Nanobody variants against a PemK/MazF family toxin

The target, a bacterial PemK/MazF family toxin from a type II toxin-antitoxin system: MYNEIFWAYVNFTNRSDGKRRPVLVIRQTETNYVVYRITTKYDNKSDWIKNKYLKISDWKQAGLQRLYWIDTIRPYNLPIVSTSLNYIGRLSDHDLHELMLIITKQS

The starting binder, a nanobody: EVQLVESGGGVVQPGGSLRLSCAASGFTTGIDWMYWYRQAAGIERELIASINSDGYTLYVDSVKGRFTISRDNSENTMYLQMNSLRAEDTGLYYCTASTDKNPAAAGYTKMYWGQGTLVTVSS

The two are predicted to dock like this:
Amino acid sequence: MYNEIFWAYVNFTNRSDGKRRPVLVIRQTETNYVVYRITTKYDNKSDWIKNKYLKISDWKQAGLQRLYWIDTIRPYNLPIVSTSLNYIGRLSDHDLHELMLIITKQS
Amino acid sequence: EVQLVESGGGVVQPGGSLRLSCAASGFTTGIDWMYWYRQAAGIERELIASINSDGYTLYVDSVKGRFTISRDNSENTMYLQMNSLRAEDTGLYYCTASTDKNPAAAGYTKMYWGQGTLVTVSS
Repeated sequence: MYNEIFWAYVNFTNRSDGKRRPVLVIRQTETNYVVYRITTKYDNKSDWIKNKYLKISDWKQAGLQRLYWIDTIRPYNLPIVSTSLNYIGRLSDHDLHELMLIITKQS
Repeated sequence: EVQLVESGGGVVQPGGSLRLSCAASGFTTGIDWMYWYRQAAGIERELIASINSDGYTLYVDSVKGRFTISRDNSENTMYLQMNSLRAEDTGLYYCTASTDKNPAAAGYTKMYWGQGTLVTVSS
């Protein structure tokens, strides 16, 4: 399954402030989900950072409640044993194409 | 060892058609996604179409309804049928491929580029 978005919640043994965040799961290893983070934090970023963020233009179709961006600067590992994923939806074909353009573009 | 060879470019009048081919060889694992890019003079490469091993296709808006991507998995060959060509379609057309099933992971694998095939649309 490609282009699927999930709420990710990571439990911490010593903390109660774990926060759910949307992620795009791009791969799963034996021990980790490999993800791009999805965020509303865009406006205060440098232009270089903004060029690596994909605006999810079709956020309603994707199942999101508002406008978000995908942070493609680097993927993150989330441990499977401590991460819960709840399905949100899928990127539109348009947004997936634009994501692929960003991740394959030379800087 | 890995090679991607584009062919089928040429000179055509506006409204005409061309069919591009891309033959891939040297991959040690199966190819999943294959891609067409184009580059006009002085502009960055633009991803215009992609297709996976299951035949799922994506297009940039400017070519939808005019271009059709297809592939022959048995020969690791991909095609781009270009109809209703316009002057702005002029450029060097490149193909590339990925072994990853998730297209969002492609940026973390080496991209192999051929020399391209030139398409010129002129009256």

The site centres on the target's C-terminal helix, from Asp93 to Lys105, along with Ile26 and Arg27 on a strand and Tyr2 and Ser107 in loops. Numbering is sequential along each chain and follows no antibody scheme. All structures and outcomes here are computed predictions, untested by experiment. Each design is ranked against its parent, the best design so far.

Q: What does p.Ala106Ile do to binding?

A: Predicted binding is essentially unchanged. In the binder's CDR3, alanine only grazes target Ile103 and Thr104, while isoleucine rests against Ile103. That closer contact brings no clear benefit, and the parent stays.

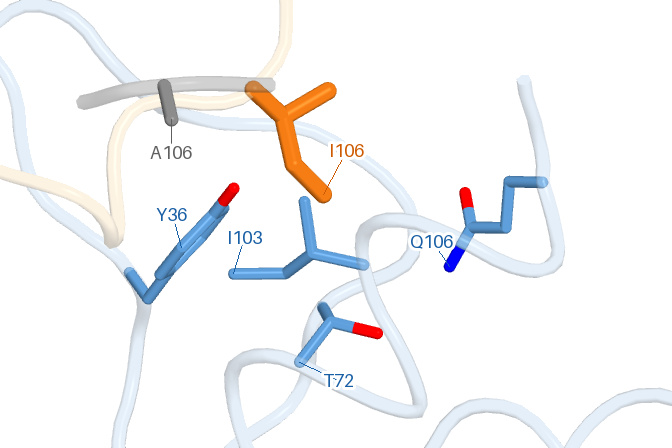
Replacement p.Ala106Ile, with the old side chain in gray overlaid on the new pose, the new one in orange, and target residues including Ile103 and Gln106 in blue. Dashes in these pictures mark polar contacts in a single prediction; some don't hold up in repeat predictions, and the text doesn't count them.

Q: True or false: p.Leu58Arg and the parent bind about equally?

A: False; the variant is predicted to bind worse. Leu58 in CDR2 lies against target Asp93, Leu96 and Met100. With arginine, the binder has no reliable pose, perhaps because a long, charged side chain suits this largely nonpolar patch poorly.

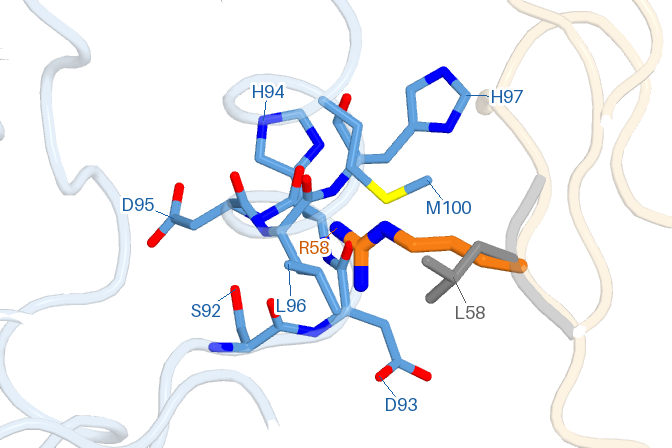
Replacement p.Leu58Arg overlaid on the parent's pose, near target Asp93, Leu96 and Met100.

Q: What's the likely effect of p.Asp54Thr/p.Tyr56Met/p.Ala104Tyr?

A: A predicted loss in binding. In CDR2, Asp54 has no steady target contact, while Tyr56 makes a hydrogen bond to target Asp93 that methionine cannot replace. Ala104 in CDR3 touches target Ile26, and its backbone bonds to target Tyr36. Tyrosine might crowd that spot, but the new pose is uncertain and no replacement can be singled out.

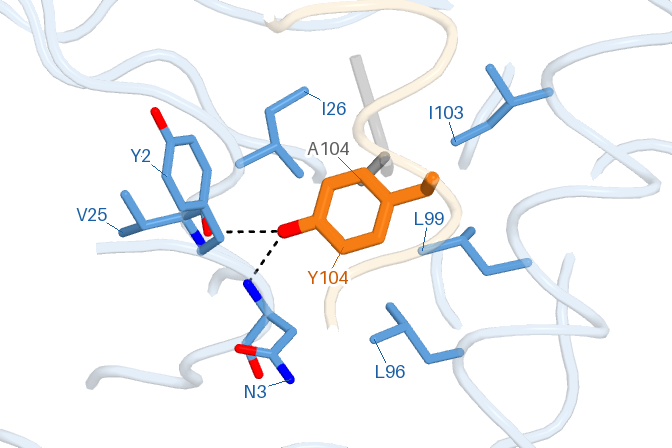
Replacement p.Ala104Tyr among target Ile26, Leu96, Leu99 and Ile103.

Q: Does p.Lys101Pro enhance affinity over the parent?

A: No, predicted affinity is diminished. Lys101 in CDR3 only brushes target Tyr2, so its contacts explain little. The variant cannot be placed with confidence, possibly because proline restricts the loop's backbone.

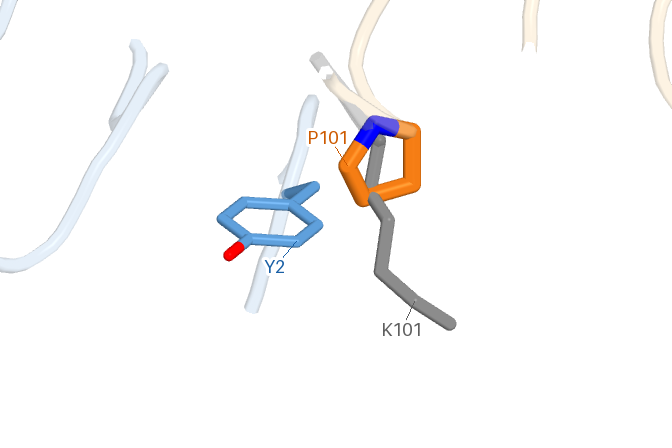
Replacement p.Lys101Pro beside target Tyr2.

Q: What consequence does p.Tyr59Thr have for binding?

A: Modelled binding becomes weaker. Tyr59 in CDR2 hardly reaches target His97, yet threonine leaves the pose unsettled. The aromatic ring may support the binder's own structure, though the contacts do not establish this.

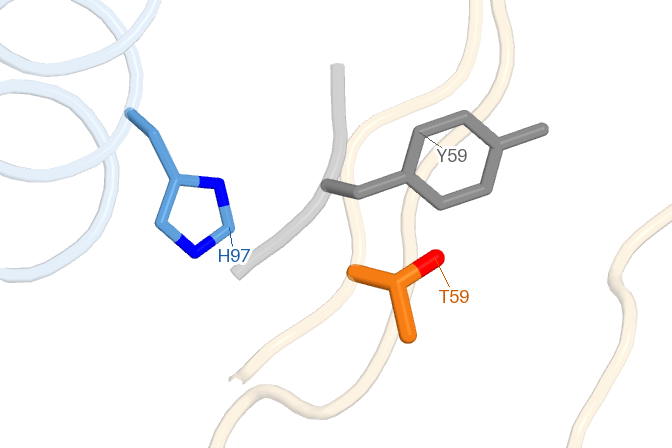
Replacement p.Tyr59Thr beside target His97.

Q: True or false: p.Leu58Asp/p.Lys101Glu/p.Ala104Trp binds about as well as the parent?

A: False; it is expected to bind worse. No dependable pose emerges. Aspartate brings a negative charge to where the binder's leucine meets target Asp93, glutamate reverses a charge near target Tyr2, and tryptophan adds considerable bulk beside target Ile26. Any of these could contribute.

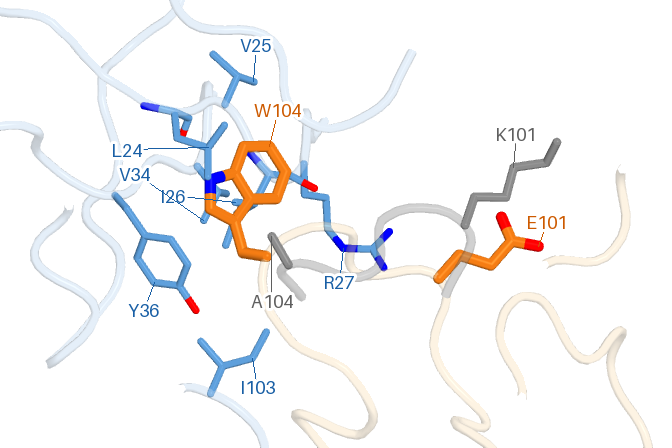
Replacements p.Lys101Glu/p.Ala104Trp overlaid on the parent's pose, near target Ile26, Arg27 and Tyr36.

Q: What is p.Leu58Gln likely to do?

A: It is predicted to weaken binding. Glutamine is uncharged, yet like arginine it gives no trustworthy pose. This suggests that target Leu96 and Met100 need a hydrophobic partner, and that avoiding charge is not enough.

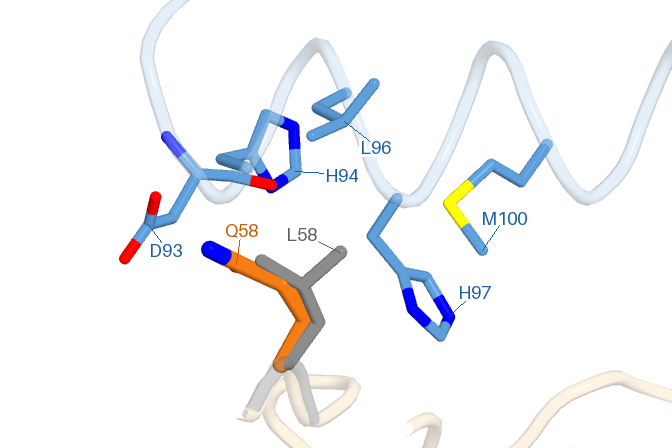
Replacement p.Leu58Gln overlaid on the parent's pose, near target Asp93, Leu96 and Met100.

Q: Does p.Tyr59Ser/p.Asp100Tyr/p.Met111Gln show higher affinity than the parent?

A: No, computed affinity is lower. The binder loses its ring at position 59 again, along with the charge that lets Asp100 in CDR3 form a salt bridge with target Arg27. Its Met111 only skims target Thr104. With the new pose in doubt, the cause stays open, and the starting design remains the parent.

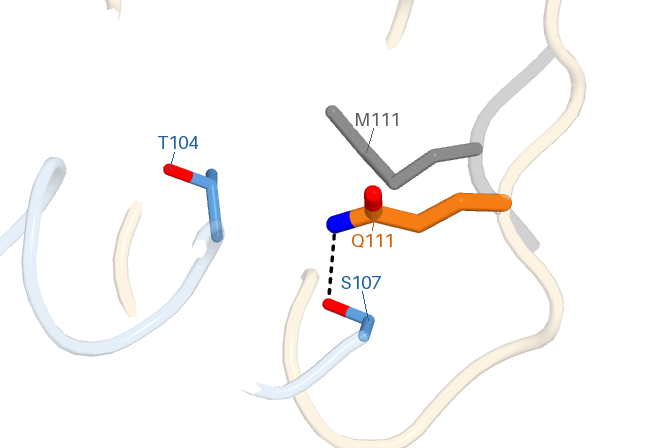
Replacement p.Met111Gln near target Thr104 and Ser107.

Q: How does p.Tyr56Lys/p.Ala104Leu/p.Gly107Val affect binding?

A: Predicted binding becomes stronger, and this design becomes the parent. In CDR2, Lys56 trades a hydrogen bond with target Asp93 for a salt bridge, despite the like charge of target Arg90 nearby. In CDR3, Leu104 gives up the backbone bond to target Tyr36 but reaches beyond Ile26 to Leu96, Leu99, Met100 and Ile103. Binder Val107 meets target Ile26 and Ile103, where glycine scarcely touches the latter.

Elsewhere, the salt bridge to target Arg27 is among the contacts lost. Covering more hydrophobic surface plausibly outweighs this, but the three replacements cannot be credited separately.

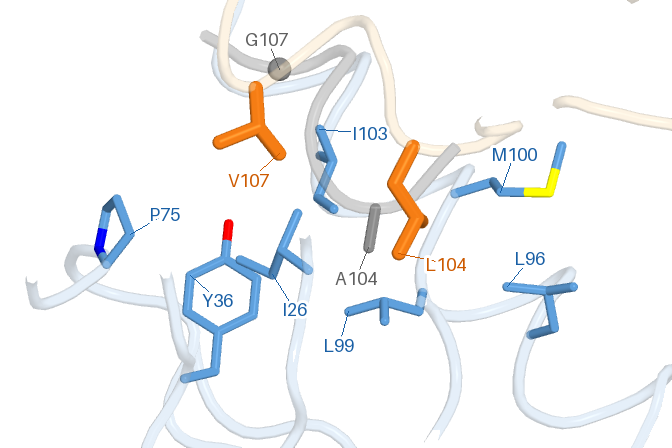
Replacements p.Ala104Leu/p.Gly107Val among target Ile26, Leu96, Leu99, Met100 and Ile103.

Q: True or false: adding p.Ala106Ile to this parent leaves binding about the same?

A: False; the variant is predicted to bind far better and is carried forward. Alanine makes only glancing contacts, whereas isoleucine presses against both Met100 and Ile103 of the target. The gain comes even though binder Glu44 loses its salt bridge with target Lys105 and binder Leu104 no longer rests on Ile103. In the starting design, the same replacement reaches only Ile103 and changes little, so the intervening replacements may position CDR3 to use it.

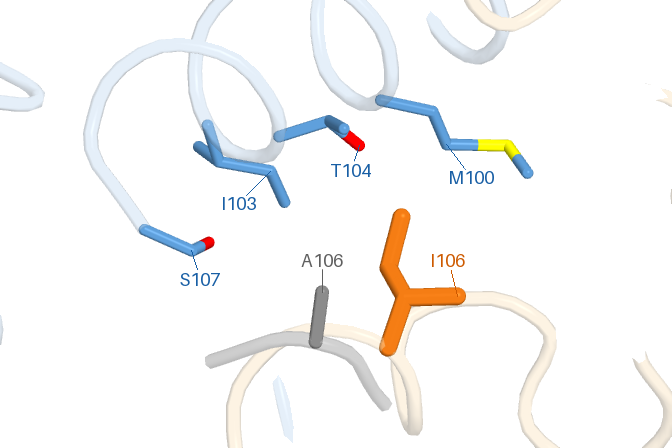
Replacement p.Ala106Ile near target Met100, Ile103, Thr104 and Ser107.

Q: What's the likely effect of p.Gly30Ser?

A: No real change in binding is predicted. Neither glycine nor serine at this CDR1 position keeps contact with the target, and the parent is retained.

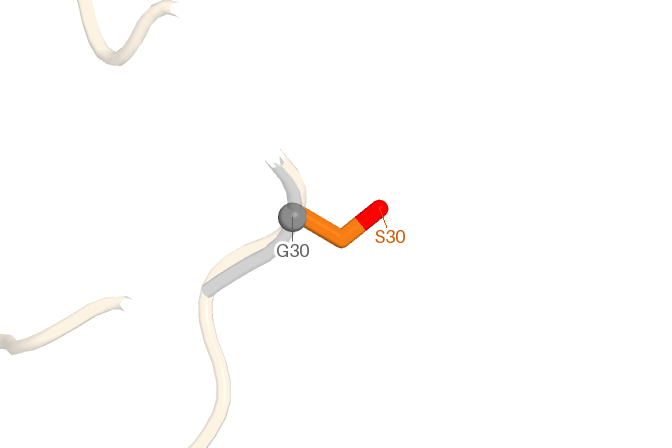
Replacement p.Gly30Ser, with no target residue close enough to draw.

Q: Does p.Val107Gly enhance affinity over the parent?

A: Yes, predicted affinity is enhanced, making this the new parent. Valine in CDR3 leans on target Ile103, while the restored glycine only brushes Ile103 and Ser107. The contacts do not explain the gain. Glycine's flexibility may help the loop settle around the binder's Leu104 and Ile106.

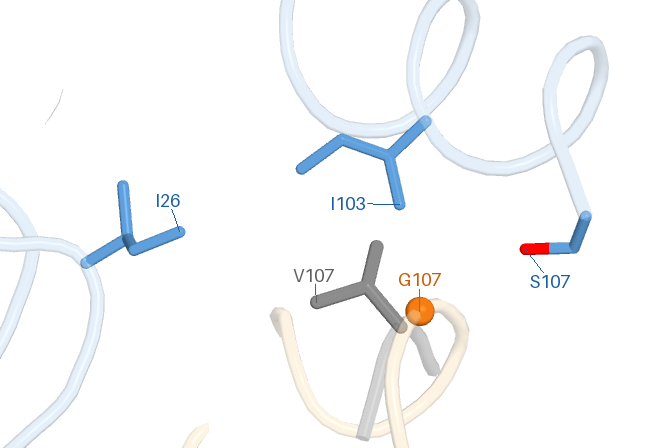
Replacement p.Val107Gly near target Ile26, Ile103 and Ser107.

Q: What does p.Tyr108Gln mean for binding?

A: Modelled binding becomes much weaker. Tyr108 in CDR3 lies against target Arg27. Glutamine keeps that contact and even adds a hydrogen bond, but binder Leu104 loses target Met100 and picks up Tyr2. The broad ring may cover the arginine and brace the loop in a way that a flexible amide cannot.

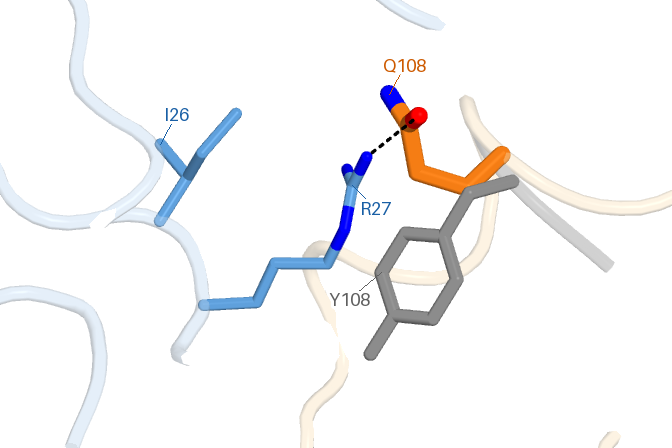
Replacement p.Tyr108Gln beside target Ile26 and Arg27.

Q: True or false: p.Leu58Val and the parent bind about equally?

A: False; predicted binding is far worse. Valine touches target His97 instead of Asp93, Leu96 and Met100, and framework Leu47 loses its backbone hydrogen bond to His97. Being hydrophobic is apparently insufficient here without leucine's reach and shape.

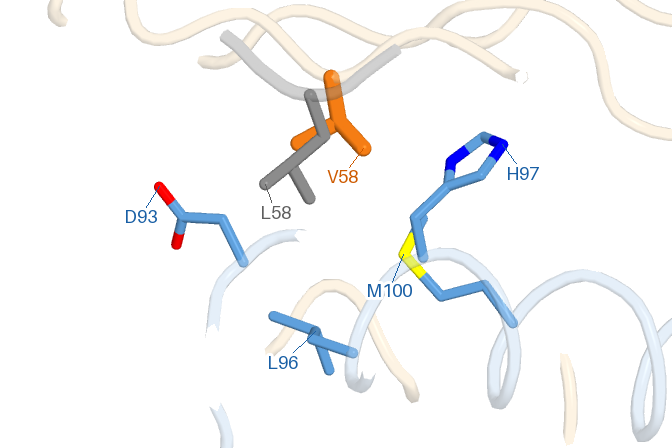
Replacement p.Leu58Val near target Asp93, Leu96, His97 and Met100.

Q: What is the likely result of p.Ile106Asn?

A: A large predicted loss in binding. Asparagine keeps the backbone hydrogen bond that the parent makes to target Ser107 but gives up the contact with Met100. Binder Leu104 also loses target Leu96. Since asparagine is polar and only somewhat smaller, the result points to nonpolar packing as isoleucine's contribution.

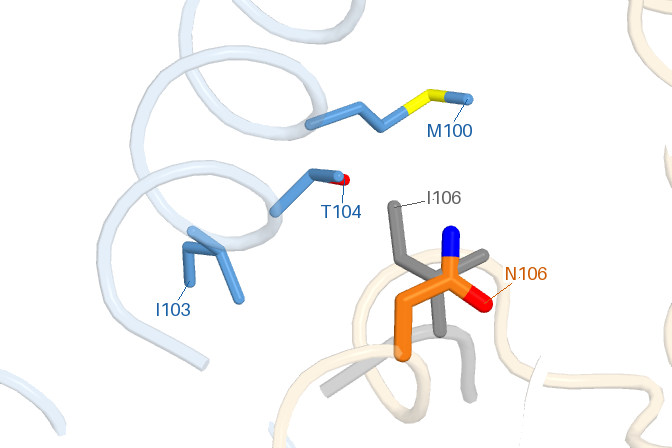
Replacement p.Ile106Asn near target Met100, Ile103 and Thr104.

Q: Does p.Tyr59Phe/p.Asn102Ser/p.Tyr108Ala improve on the parent's affinity?

A: No, computed affinity falls sharply. Binder Phe59 still grazes target His97, and Ser102 in CDR3 preserves both the contact with target Tyr2 and the hydrogen bond to the Ile26 backbone. Binder Ala108, however, no longer reaches target Arg27, and binder Ile106 slips off target Met100. Losing the ring at 108 is a plausible cause, given the glutamine result, though this design does not isolate it.

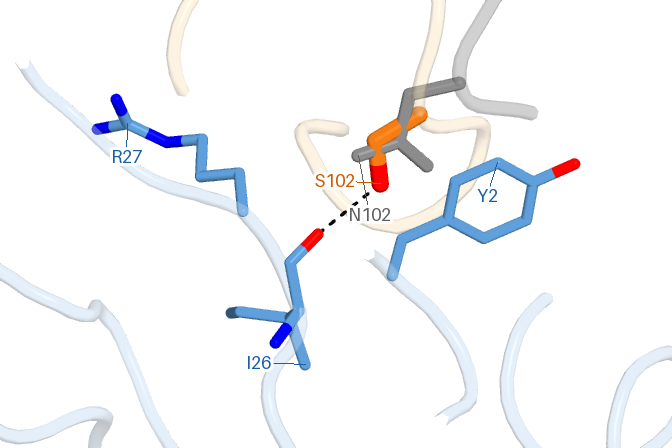
Replacement p.Asn102Ser near target Tyr2, Ile26 and Arg27.

The best design of the series carries p.Tyr56Lys/p.Ala104Leu/p.Ala106Ile and has a confidently modelled interface. It is predicted to bind far better than the start, and its sequence is: EVQLVESGGGVVQPGGSLRLSCAASGFTTGIDWMYWYRQAAGIERELIASINSDGKTLYVDSVKGRFTISRDNSENTMYLQMNSLRAEDTGLYYCTASTDKNPLAIGYTKMYWGQGTLVTVSS

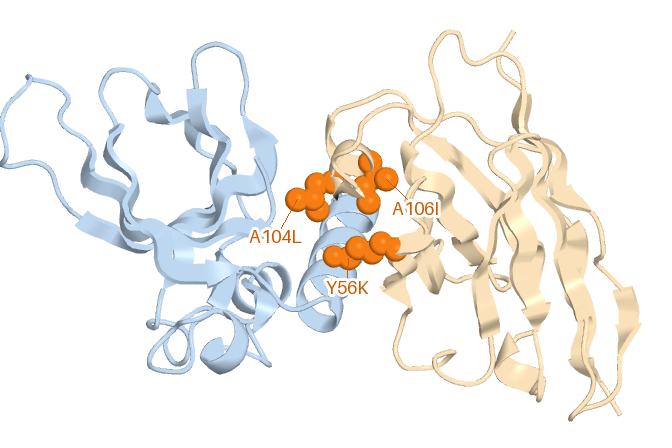
The whole final complex, with the target in pale blue, the binder in pale orange and the side chains that differ from the start as orange spheres.

For this target, the predictions favor well-fitted aliphatic side chains around Met100 and its hydrophobic neighbours: leucine at binder positions 58 and 104, and isoleucine at 106. Single replacements support Leu58 and Ile106, although the benefit of Ile106 depends on its surroundings. Leu104 arrives only in combination, as does Lys56, which pairs with target Asp93.

Around that core, the predictions favor glycine at binder position 107 and tyrosine at 108, against target Arg27. The binder's Asn102 and Pro103 cover target Tyr2, while its Tyr35, Tyr37, Leu47, Val60 and Asp61 line the helix, though none of these is varied alone.

The binder changes to avoid are a charged, polar or shorter side chain at 58, a polar one such as asparagine at 106, proline at 101, and removal of the ring at 59 or 108. Large aromatics at 104 are also suspect, but appear only alongside other replacements.